# An antibody Fv against a Strongyloidea immunoglobulin domain protein

Target: MRSYFPARPVVSVNSSDSMSVSPSDPSLVVAAPLHVSMESTAHIICPVNGYPHPLIVWYKDGIPLETSTKVSFHKNTVEINRIEDEDAGIYRCVASNQFPIYVDGPEQEFEVKVDRQLRISG

Starting Fv: VH: QVHLVQSGAEVKKPGASVKVSCKASGYTFTDYSIHWVRQAPGQRLEWMGWIMPRYDYTRYSQKFQDRVTITRDTSASTAYMELSSLRSEDTAVYYCALNIDFDTSGGKSIWGQGTMVTVSS VL: DIVMTQSPDSLAVSLGERATINCKSSQNLFYKPVNKNYLAWYQQKPGQPPKLLFYWASTRASGVPDRFSGSGSGTDFTLTISSLQAEDVAVYYCHQSRKMPLTFGGGTKVEIK

Computed backbone of the complex, before any changes:
Amino acid sequence: MRSYFPARPVVSVNSSDSMSVSPSDPSLVVAAPLHVSMESTAHIICPVNGYPHPLIVWYKDGIPLETSTKVSFHKNTVEINRIEDEDAGIYRCVASNQFPIYVDGPEQEFEVKVDRQLRISG
Amino acid sequence: QVHLVQSGAEVKKPGASVKVSCKASGYTFTDYSIHWVRQAPGQRLEWMGWIMPRYDYTRYSQKFQDRVTITRDTSASTAYMELSSLRSEDTAVYYCALNIDFDTSGGKSIWGQGTMVTVSS
Amino acid sequence: DIVMTQSPDSLAVSLGERATINCKSSQNLFYKPVNKNYLAWYQQKPGQPPKLLFYWASTRASGVPDRFSGSGSGTDFTLTISSLQAEDVAVYYCHQSRKMPLTFGGGTKVEIK
């Protein structure tokens, strides 16, 4: 039987575009901008792993995103259909999980936040 | 300890502009958004817009879109709000604030002390 | 824009008695993925900036006395002061951060009867 050890959310090694961690908030990671075309579909990945599998919540410009005809969610990815000028902005995924760090200890919540600016080209 | 310190009170004539500063300390300036909110005497709080300093990215309330400009100077850890074409109804206290968009800070809302702007002829 | 409507506009309550402030939003403030309402309560005294009392409708901010409670979900929210004290005389505002522009209620002035 395979066992899994709890692990707080961390950015995946294989998502190695230019990323930086805030010195004052080590849970905040800033990714490179994503450039997409008008009327295309943008795929924005939250490049985070953890166990239990982190809950991923998406925000645009500090406002929660919801499923709609324009917005859909698949695992760690948000898709934005038929890109328009107003879809540009700062997309944040907040990845969190929860587990005790010692036997019979209290549940502790862990999180990482990843920001990516969506820019629209030509 | 996180602080937002605003520039002093101003008296302006109609048609002039005002630029209010908001100096941040006690955190990495580029990590958090700064909002501008005003309050006319006896009236409700009114959101004017915000800036994400890391990205130099702004959003404005439609009401103020044509007259407000929010900027920042990262090296001075300072945000600015400039309101042009002032009218008497722009007489208000102007606040800068952190953590009023969503609550990532464990329930701490940080506000500047306010800047009174009086517009009279 | 999400319109925030408070009632009453003013409220006079005897010391030690219960004060109840209602807030209605024109749109649902509940966000299912995190199971939270994006509603906050602020207290404001003359010459001071607003002070946060509650966020996520019912979560108490640090340093807020136990006599204050926040409740409600969706579009209907309540701030309750179970036993009014002299220092509770203020204007109280609800505030939504579910959508931009961020909007505040019209305020409820609480006075001692």
């Amino acid at each position: 039987m395979r066992s899994y050890f709890p692990a707080r959310p961390v950015v995946s090694v294989n998502s190695s575009d230019s990323m930086s961690v805030s010195p004052s908030d080590p849970s905040l990671v800033v990714a490179a901008p994503l450039h997409v075309s008008m009327e295309s579909t943008a795929h924005i990945i939250c490049p985070v792993n953890g166990y239990p599998h982190p809950l991923i919540v998406w925000y645009k410009d500090g406002i929660p995103l919801e499923t709609s005809t324009k917005v859909s969610f698949h695992k760690n990815t948000v898709e934005i259909n038929r890109i328009e000028d107003e879809d540009a902005g700062i997309y944040r995924c907040v990845a969190s999980n929860q587990f005790p760090i010692y036997v019979d200890g209290p549940e502790q919540e862990f999180e990482v936040k990843v920001d990516r600016q969506l820019r629209i080209s030509g | 300890q996180v602080h937002l310190v605003q520039s002093g009170a101003e008296v302006k004539k109609p048609g002039a502009s005002v630029k209010v500063s908001c100096k941040a300390s006690g955190y990495t300036f580029t990590d958090y958004s700064i909002h501008w909110v005003r309050q006319a005497p006896g009236q409700r709080l009114e959101w004017m817009g915000w800036i994400m300093p890391r990205y130099d990215y702004t959003r404005y309330s439609q009401k103020f879109q044509d007259r407000v400009t929010i900027t920042r100077d990262t090296s001075a850890s300072t945000a600015y709000m400039e309101l042009s074409s002032l009218r008497s109804e722009d007489t208000a206290v102007y606040y800068c604030a952190l953590n009023i968009d969503f609550d990532t800070s464990g329930g701490k809302s940080i506000w500047g002390q306010g800047t009174m702007v009086t517009v009279s002829s | 824009d999400i319109v925030m409507t408070q009632s009453p506009d003013s409220l006079a309550v005897s010391l030690g008695e219960r004060a109840t402030i209602n807030c209605k939003s024109s749109q649902n403030l509940f966000y299912k993925p995190v199971n939270k309402n994006y509603l906050a309560w602020y207290q404001q005294k003359p010459g001071q900036p607003p002070k946060l009392l509650f966020y996520w409708a019912s979560t108490r901010a640090s340093g807020v006395p136990d006599r204050f409670s926040g409740s409600g979900s969706g579009t209907d929210f309540t701030l309750t002061i179970s036993s009014l004290q002299a220092e509770d005389v203020a204007v109280y505002y609800c505030h939504q951060s579910r959508k931009m522009p961020l909007t505040f209620g019209g305020g409820t002035k609480v006075e001692i009867k």

The site centres on the target's Val57–Glu66 stretch. The light chain (LC) meets Val57, Tyr59 and Ile63–Glu66, while the heavy chain (HC) covers Asp61 and Ile90 and reaches Ser24, Val30 and Asp115. Binder residues carry HC or LC, and unprefixed residues are the target's. Numbering is sequential along each chain.

Every structure and every effect on binding here comes from computation, not experiment.

## The light-chain loops

Round 1 pairs LC Phe30→Ile with LC Leu102→Pro. The phenylalanine has no steady target contact, and the leucine only grazes Ile63. From what the model says, the pair likely diminishes binding. No reliable pose emerges. Both residues may support loop shapes that these replacements disturb.

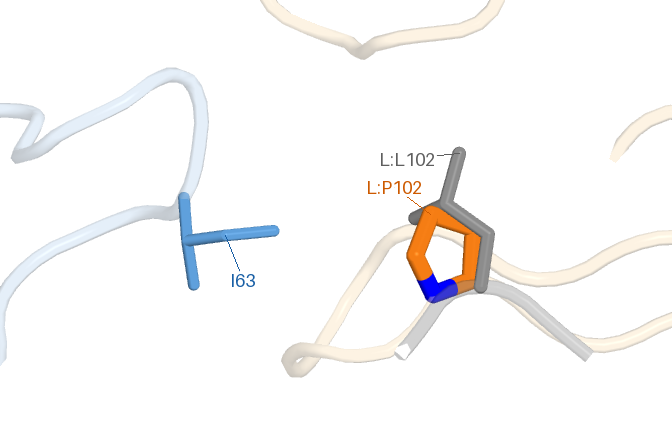
LC Leu102→Pro near Ile63, with the old side chain gray, the new one orange and the target blue. Throughout, dashed lines are the polar contacts of just the one model drawn; only those that persist from model to model count as bonds in the text.

Round 2 makes HC Thr104→Leu and LC Tyr31→Phe. The threonine makes no lasting contact, while the tyrosine lies against Val57, Pro64, Leu65 and Glu66 and hydrogen-bonds to the Leu65 backbone. Against the starting Fv, predicted binding is stronger, and this becomes the working design. The phenylalanine keeps the packing without the hydrogen bond, suggesting that the ring matters more than the hydroxyl. HC Leu104 finds no steady partner, and the credit cannot be divided.

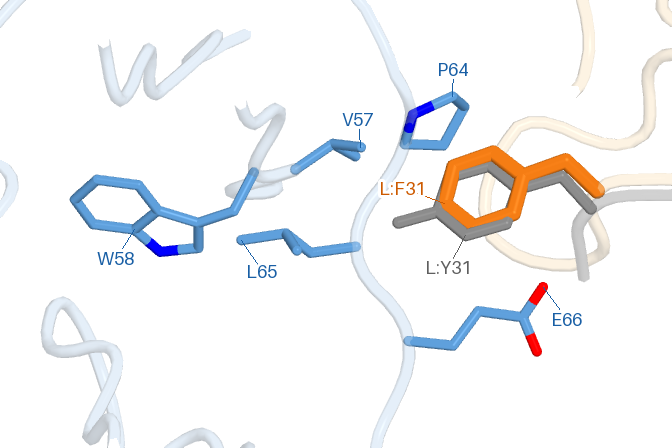
LC Tyr31→Phe among Val57, Pro64, Leu65 and Glu66.

## Around Ile90 and Ile63

Round 3 combines HC Tyr55→Asn, removing a ring that packs against Val30, Ile90 and Asp115 and hydrogen-bonds to the last, with LC Met100→Asp, at the Ile63 contact. The computed verdict is a large loss. The model cannot place this variant with confidence. Two short polar side chains probably cover these greasy surfaces poorly.

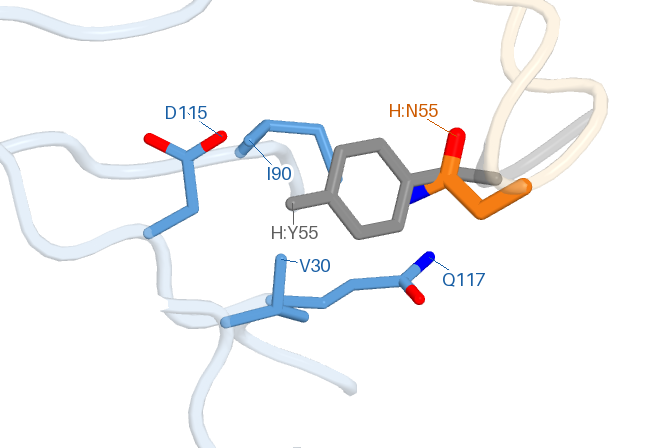
HC Tyr55→Asn laid onto the earlier pose, with Val30, Ile90 and Asp115.

Round 4 replaces the same tyrosine with HC Tyr55→Ile and adds HC Phe102→Pro, at a position currently without steady contact. Here predicted binding worsens. The isoleucine touches Ile90 and Gln117 but misses Val30 and Asp115, so hydrophobicity alone may not replace tyrosine's reach and hydroxyl. The proline, which contacts nothing steadily, could also alter its loop.

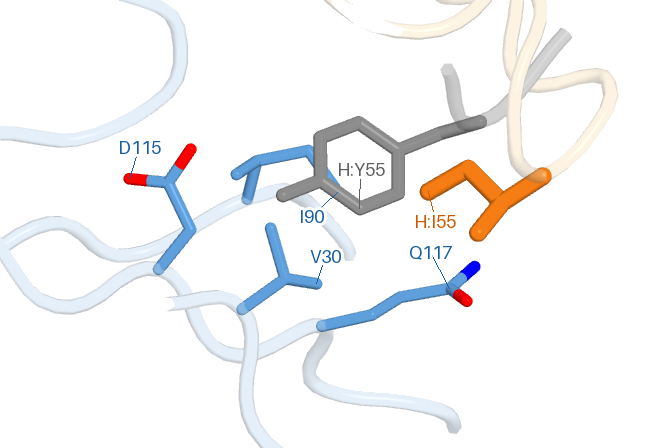
HC Tyr55→Ile beside Val30, Ile90, Asp115 and Gln117.

## The Ser24 edge and the Pro64 patch

Round 5 makes HC Asp31→Val and HC Tyr32→Val. The aspartate hydrogen-bonds to Ser22 and Ser24, while the tyrosine has no regular partner. In terms of modelled binding, this is a step backward. HC Val31 packs against Ser22, Leu28 and Val30, but the serine bonds go, as do those from HC Thr28 to Ser24 and HC Tyr55 to Asp115. The new packing apparently fails to repay them.

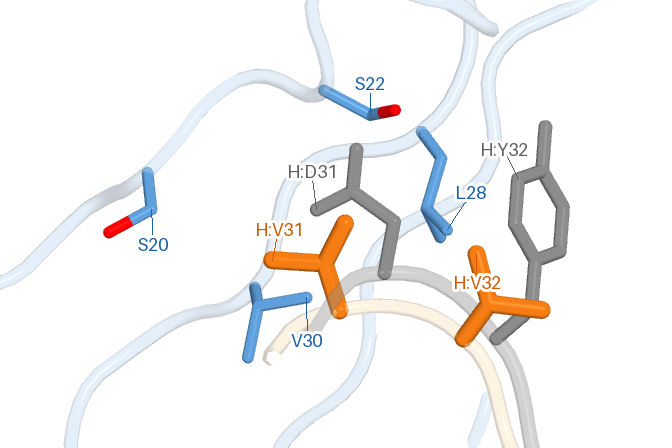
HC Asp31→Val and HC Tyr32→Val near Ser22, Leu28 and Val30, with the old binder laid onto the new pose.

Round 6 brings HC Thr28→Leu and LC Tyr38→Met. The threonine hydrogen-bonds to Ser24, and the tyrosine bonds to Tyr59 while resting on Pro64. In this variant, the predicted interaction is weakened. The leucine meets Pro23, and the methionine merely brushes Pro64. Losing two hydrogen bonds and the ring's packing could each contribute.

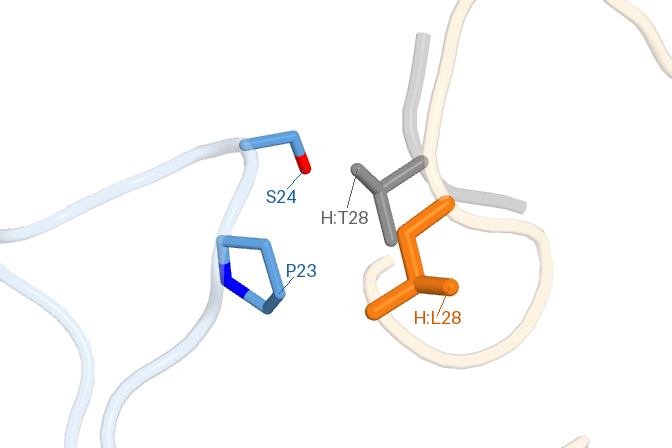
HC Thr28→Leu beside Pro23 and Ser24.

Round 7 tries HC Trp50→Tyr, where the indole rests on Asp61, with LC Phe31→Tyr, on the Val57–Pro64 patch. The model suggests essentially no effect on binding, and the working design stays. The new hydroxyls bond to the Asp61 and Leu65 backbones respectively, but LC Tyr31 loses packing on Leu65 and Glu66. Such bonds may only replace ones those backbones already make with water.

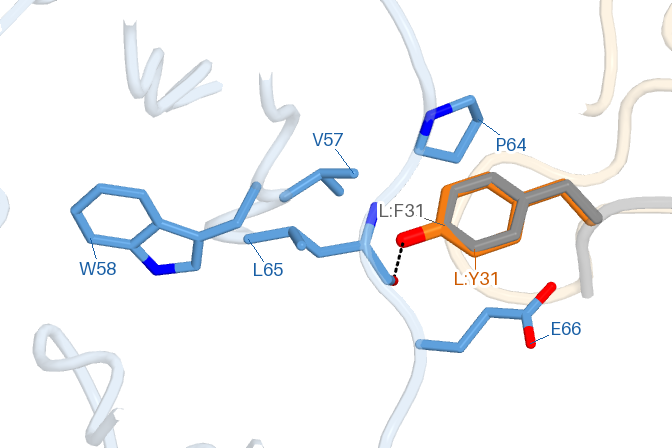
LC Phe31→Tyr with Val57, Pro64, Leu65 and Glu66.

Round 8 makes HC Asp31→Leu and LC Tyr38→Leu, replacing the partners of the two serines and of Tyr59 and Pro64. Against the working design, predicted binding is far weaker. HC Leu31 touches Asp25 and Leu28, and LC Leu38 keeps Pro64, but neither side chain can hydrogen-bond. As in rounds 5 and 6, these positions seem to need a polar group.

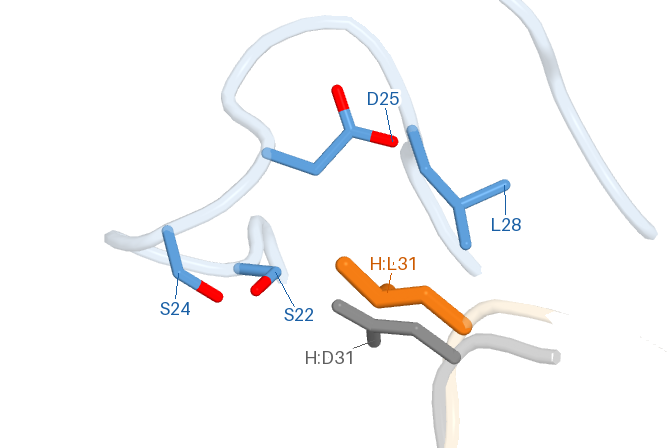
HC Asp31→Leu among Ser22, Ser24, Asp25 and Leu28.

Round 9 introduces HC Tyr32→Arg, at a position without steady contact, and LC Phe31→Arg, on the Val57–Pro64 patch. The modelled verdict is a loss. LC Arg31 forms a salt bridge with Glu66 and hydrogen bonds to Tyr59 and the Trp58 and Leu65 backbones, yet leaves Val57. HC Arg32 finds no partner. Exposed polar contacts may be worth less here than a ring covering nonpolar surface.

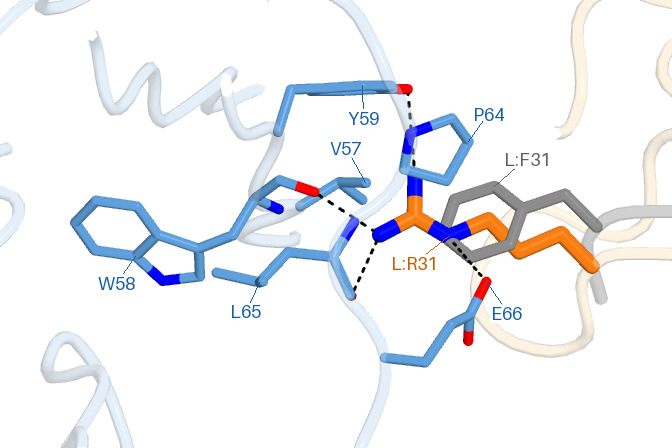
LC Phe31→Arg with Val57, Trp58, Tyr59, Pro64, Leu65 and Glu66.

## Along Asp61 to Glu66

Round 10 makes LC Arg98→Tyr and LC Met100→Tyr. The arginine forms a salt bridge with Glu66, and the methionine lies on Ile63. With these two, predicted binding improves, and both are carried forward. LC Tyr98 packs against Pro64 and hydrogen-bonds to Glu66, while LC Tyr100 covers Asp61 and Ile63 and bonds to the Asp61 backbone. Tyrosine plausibly suits this loop because its nonpolar and polar groups sit side by side.

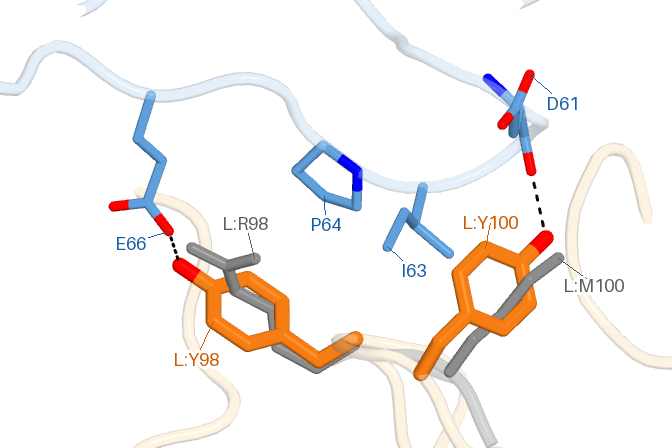
LC Arg98→Tyr and LC Met100→Tyr along Asp61, Ile63, Pro64 and Glu66.

Round 11 pairs HC Tyr57→Ser with LC Lys99→Leu. The tyrosine packs against Asp61, Gly89 and Ile90 and hydrogen-bonds to Asp61 and the Ala88 backbone, while the lysine scarcely reaches Ile63. For predicted binding, this falls short of the working design. The Fv docks differently, with the serine at Ser16 and the leucine at His35, perhaps because a central anchor is gone.

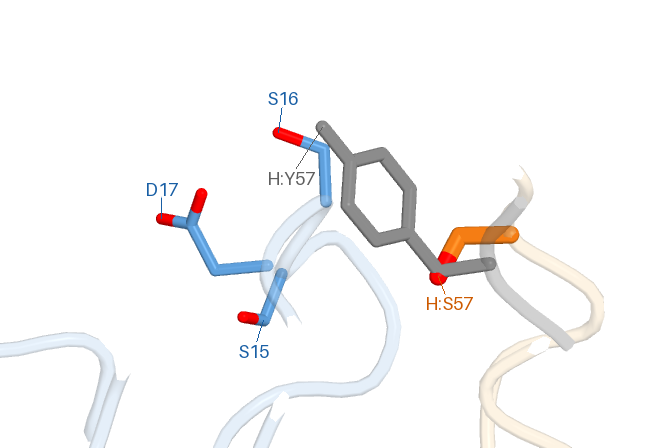
HC Tyr57→Ser near Ser15, Ser16 and Asp17, with the old binder laid onto the new pose.

Round 12 changes that tyrosine again, with HC Tyr57→Phe, alongside HC Phe102→Leu, whose ring now touches Gly62. The modelled interaction is weakened. The pose shifts, HC Phe57 keeps only Gly89, and HC Leu102 has no stable contact. The hydroxyl may hold the ring in place, though the second mutation clouds that reading.

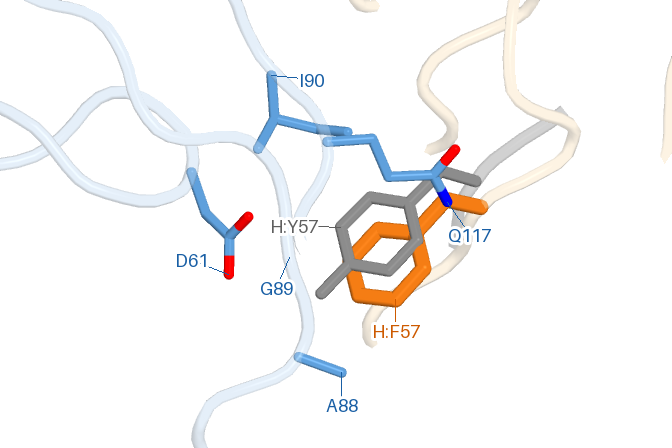
HC Tyr57→Phe with Asp61, Ala88, Gly89 and Ile90.

## The Val57 and Tyr59 surface

Round 13 makes LC Phe31→Val and LC Tyr38→Leu. The phenylalanine now spans Val57, Tyr59, Pro64 and Glu66, and the tyrosine meets Tyr59 and Pro64. According to the model, the pair likely diminishes binding greatly. The pose changes, and neither replacement holds a contact. Smaller aliphatic side chains probably cannot fill the space of two rings.

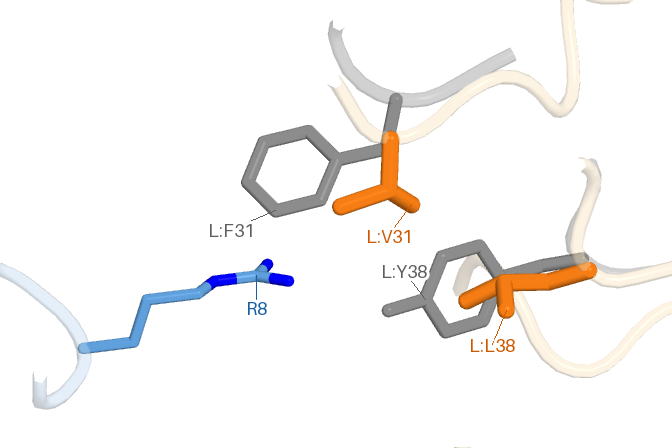
LC Phe31→Val and LC Tyr38→Leu with Arg8, the old binder laid onto the new pose.

Round 14 combines HC Asp31→Tyr, at the two serines, with LC Phe31→His, on that same broad patch. Compared with the working design, computed binding is far weaker. No dependable pose is found, so the cause is uncertain. Tyrosine may crowd the serines, and histidine may be too polar for Val57 and Pro64.

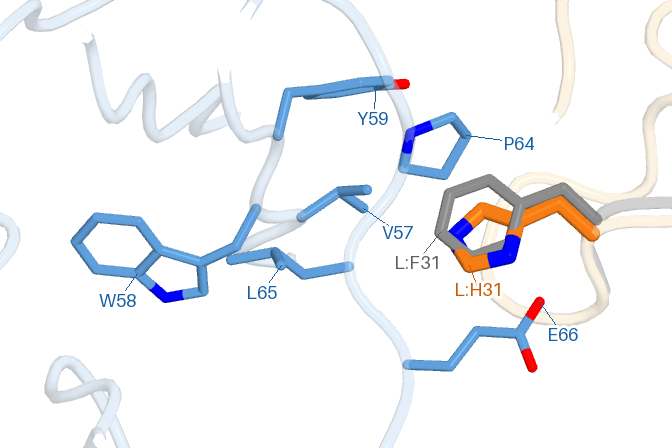
LC Phe31→His with Val57, Tyr59, Pro64 and Glu66.

Round 15 makes HC Ser109→Met, at a position with no steady contact, and LC Pro33→Val, which sits against Val57. The predicted verdict is a gain, and both join the working design. The valine keeps Val57, and the methionine has no steady partner. Elsewhere, HC Phe102 gains Ile90 and Arg92, and HC Leu104 gains Gly62. The mutated residues' own contacts do not explain the result, but the third HC loop may have settled closer.

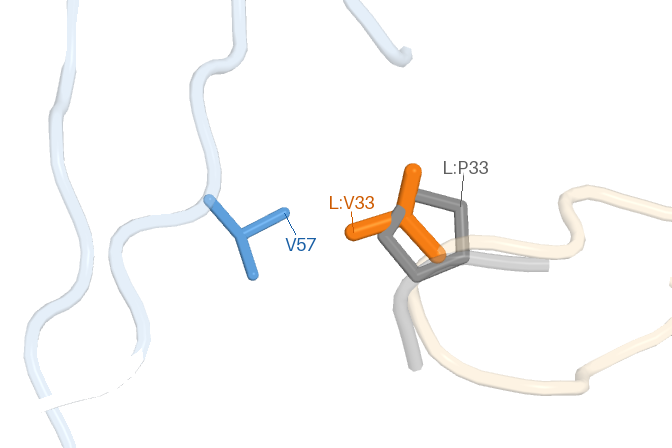
LC Pro33→Val against Val57.

Round 16 makes two reversions, LC Phe31→Tyr on the Val57–Pro64 patch and LC Tyr100→Met at Asp61 and Ile63. Here modelled binding worsens. LC Tyr31 regains the Leu65 backbone bond but loses Tyr59, and the methionine keeps only Ile63. Since LC Phe31→Tyr was part of a neutral pair in round 7, the lost Asp61 contacts are the likelier cause, though this is not isolated.

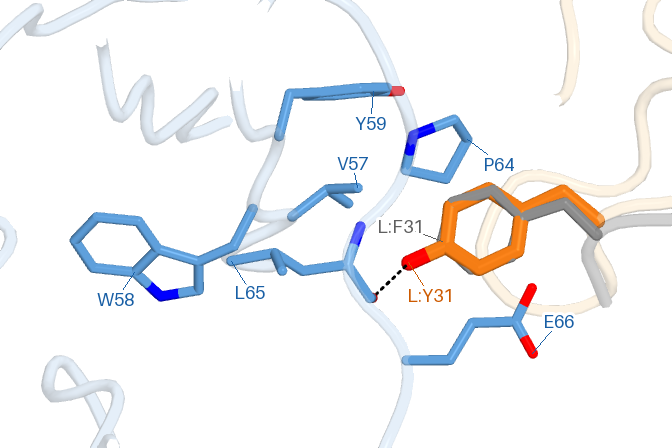
LC Phe31→Tyr beside Val57, Tyr59, Pro64, Leu65 and Glu66.

## What this target wants

The best design is that of round 15, predicted to bind far better than the start, with a confidently modelled interface. It carries HC Thr104→Leu and Ser109→Met, and LC Tyr31→Phe, Pro33→Val, Arg98→Tyr and Met100→Tyr.

Final Fv: VH: QVHLVQSGAEVKKPGASVKVSCKASGYTFTDYSIHWVRQAPGQRLEWMGWIMPRYDYTRYSQKFQDRVTITRDTSASTAYMELSSLRSEDTAVYYCALNIDFDLSGGKMIWGQGTMVTVSS VL: DIVMTQSPDSLAVSLGERATINCKSSQNLFFKVVNKNYLAWYQQKPGQPPKLLFYWASTRASGVPDRFSGSGSGTDFTLTISSLQAEDVAVYYCHQSYKYPLTFGGGTKVEIK

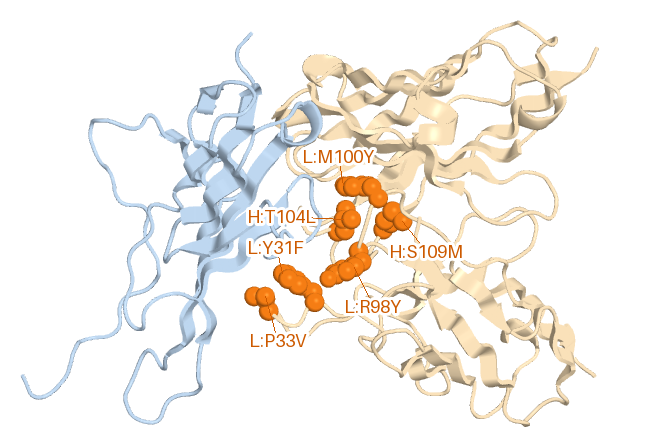
The final complex, with the target pale blue, the binder pale orange and the changed side chains as orange spheres.

The predictions favor aromatic coverage of Val57–Glu66: phenylalanine at LC 31, with tyrosine possibly tolerated, and tyrosines at LC 38, 98 and 100. Around Ile90 they favor HC Tyr55 and HC Tyr57, whose hydroxyls reach Asp115 and Asp61, with HC Phe102 packed alongside. At the Ser24 edge they favor a small hydrogen-bonding side chain such as HC Asp31.

Because every mutation came paired, these preferences remain inferences. The changes to avoid are shrinking the interface rings, putting charge on the nonpolar patches at Val57 and Ile63, and trading the serine hydrogen bonds for hydrophobic bulk.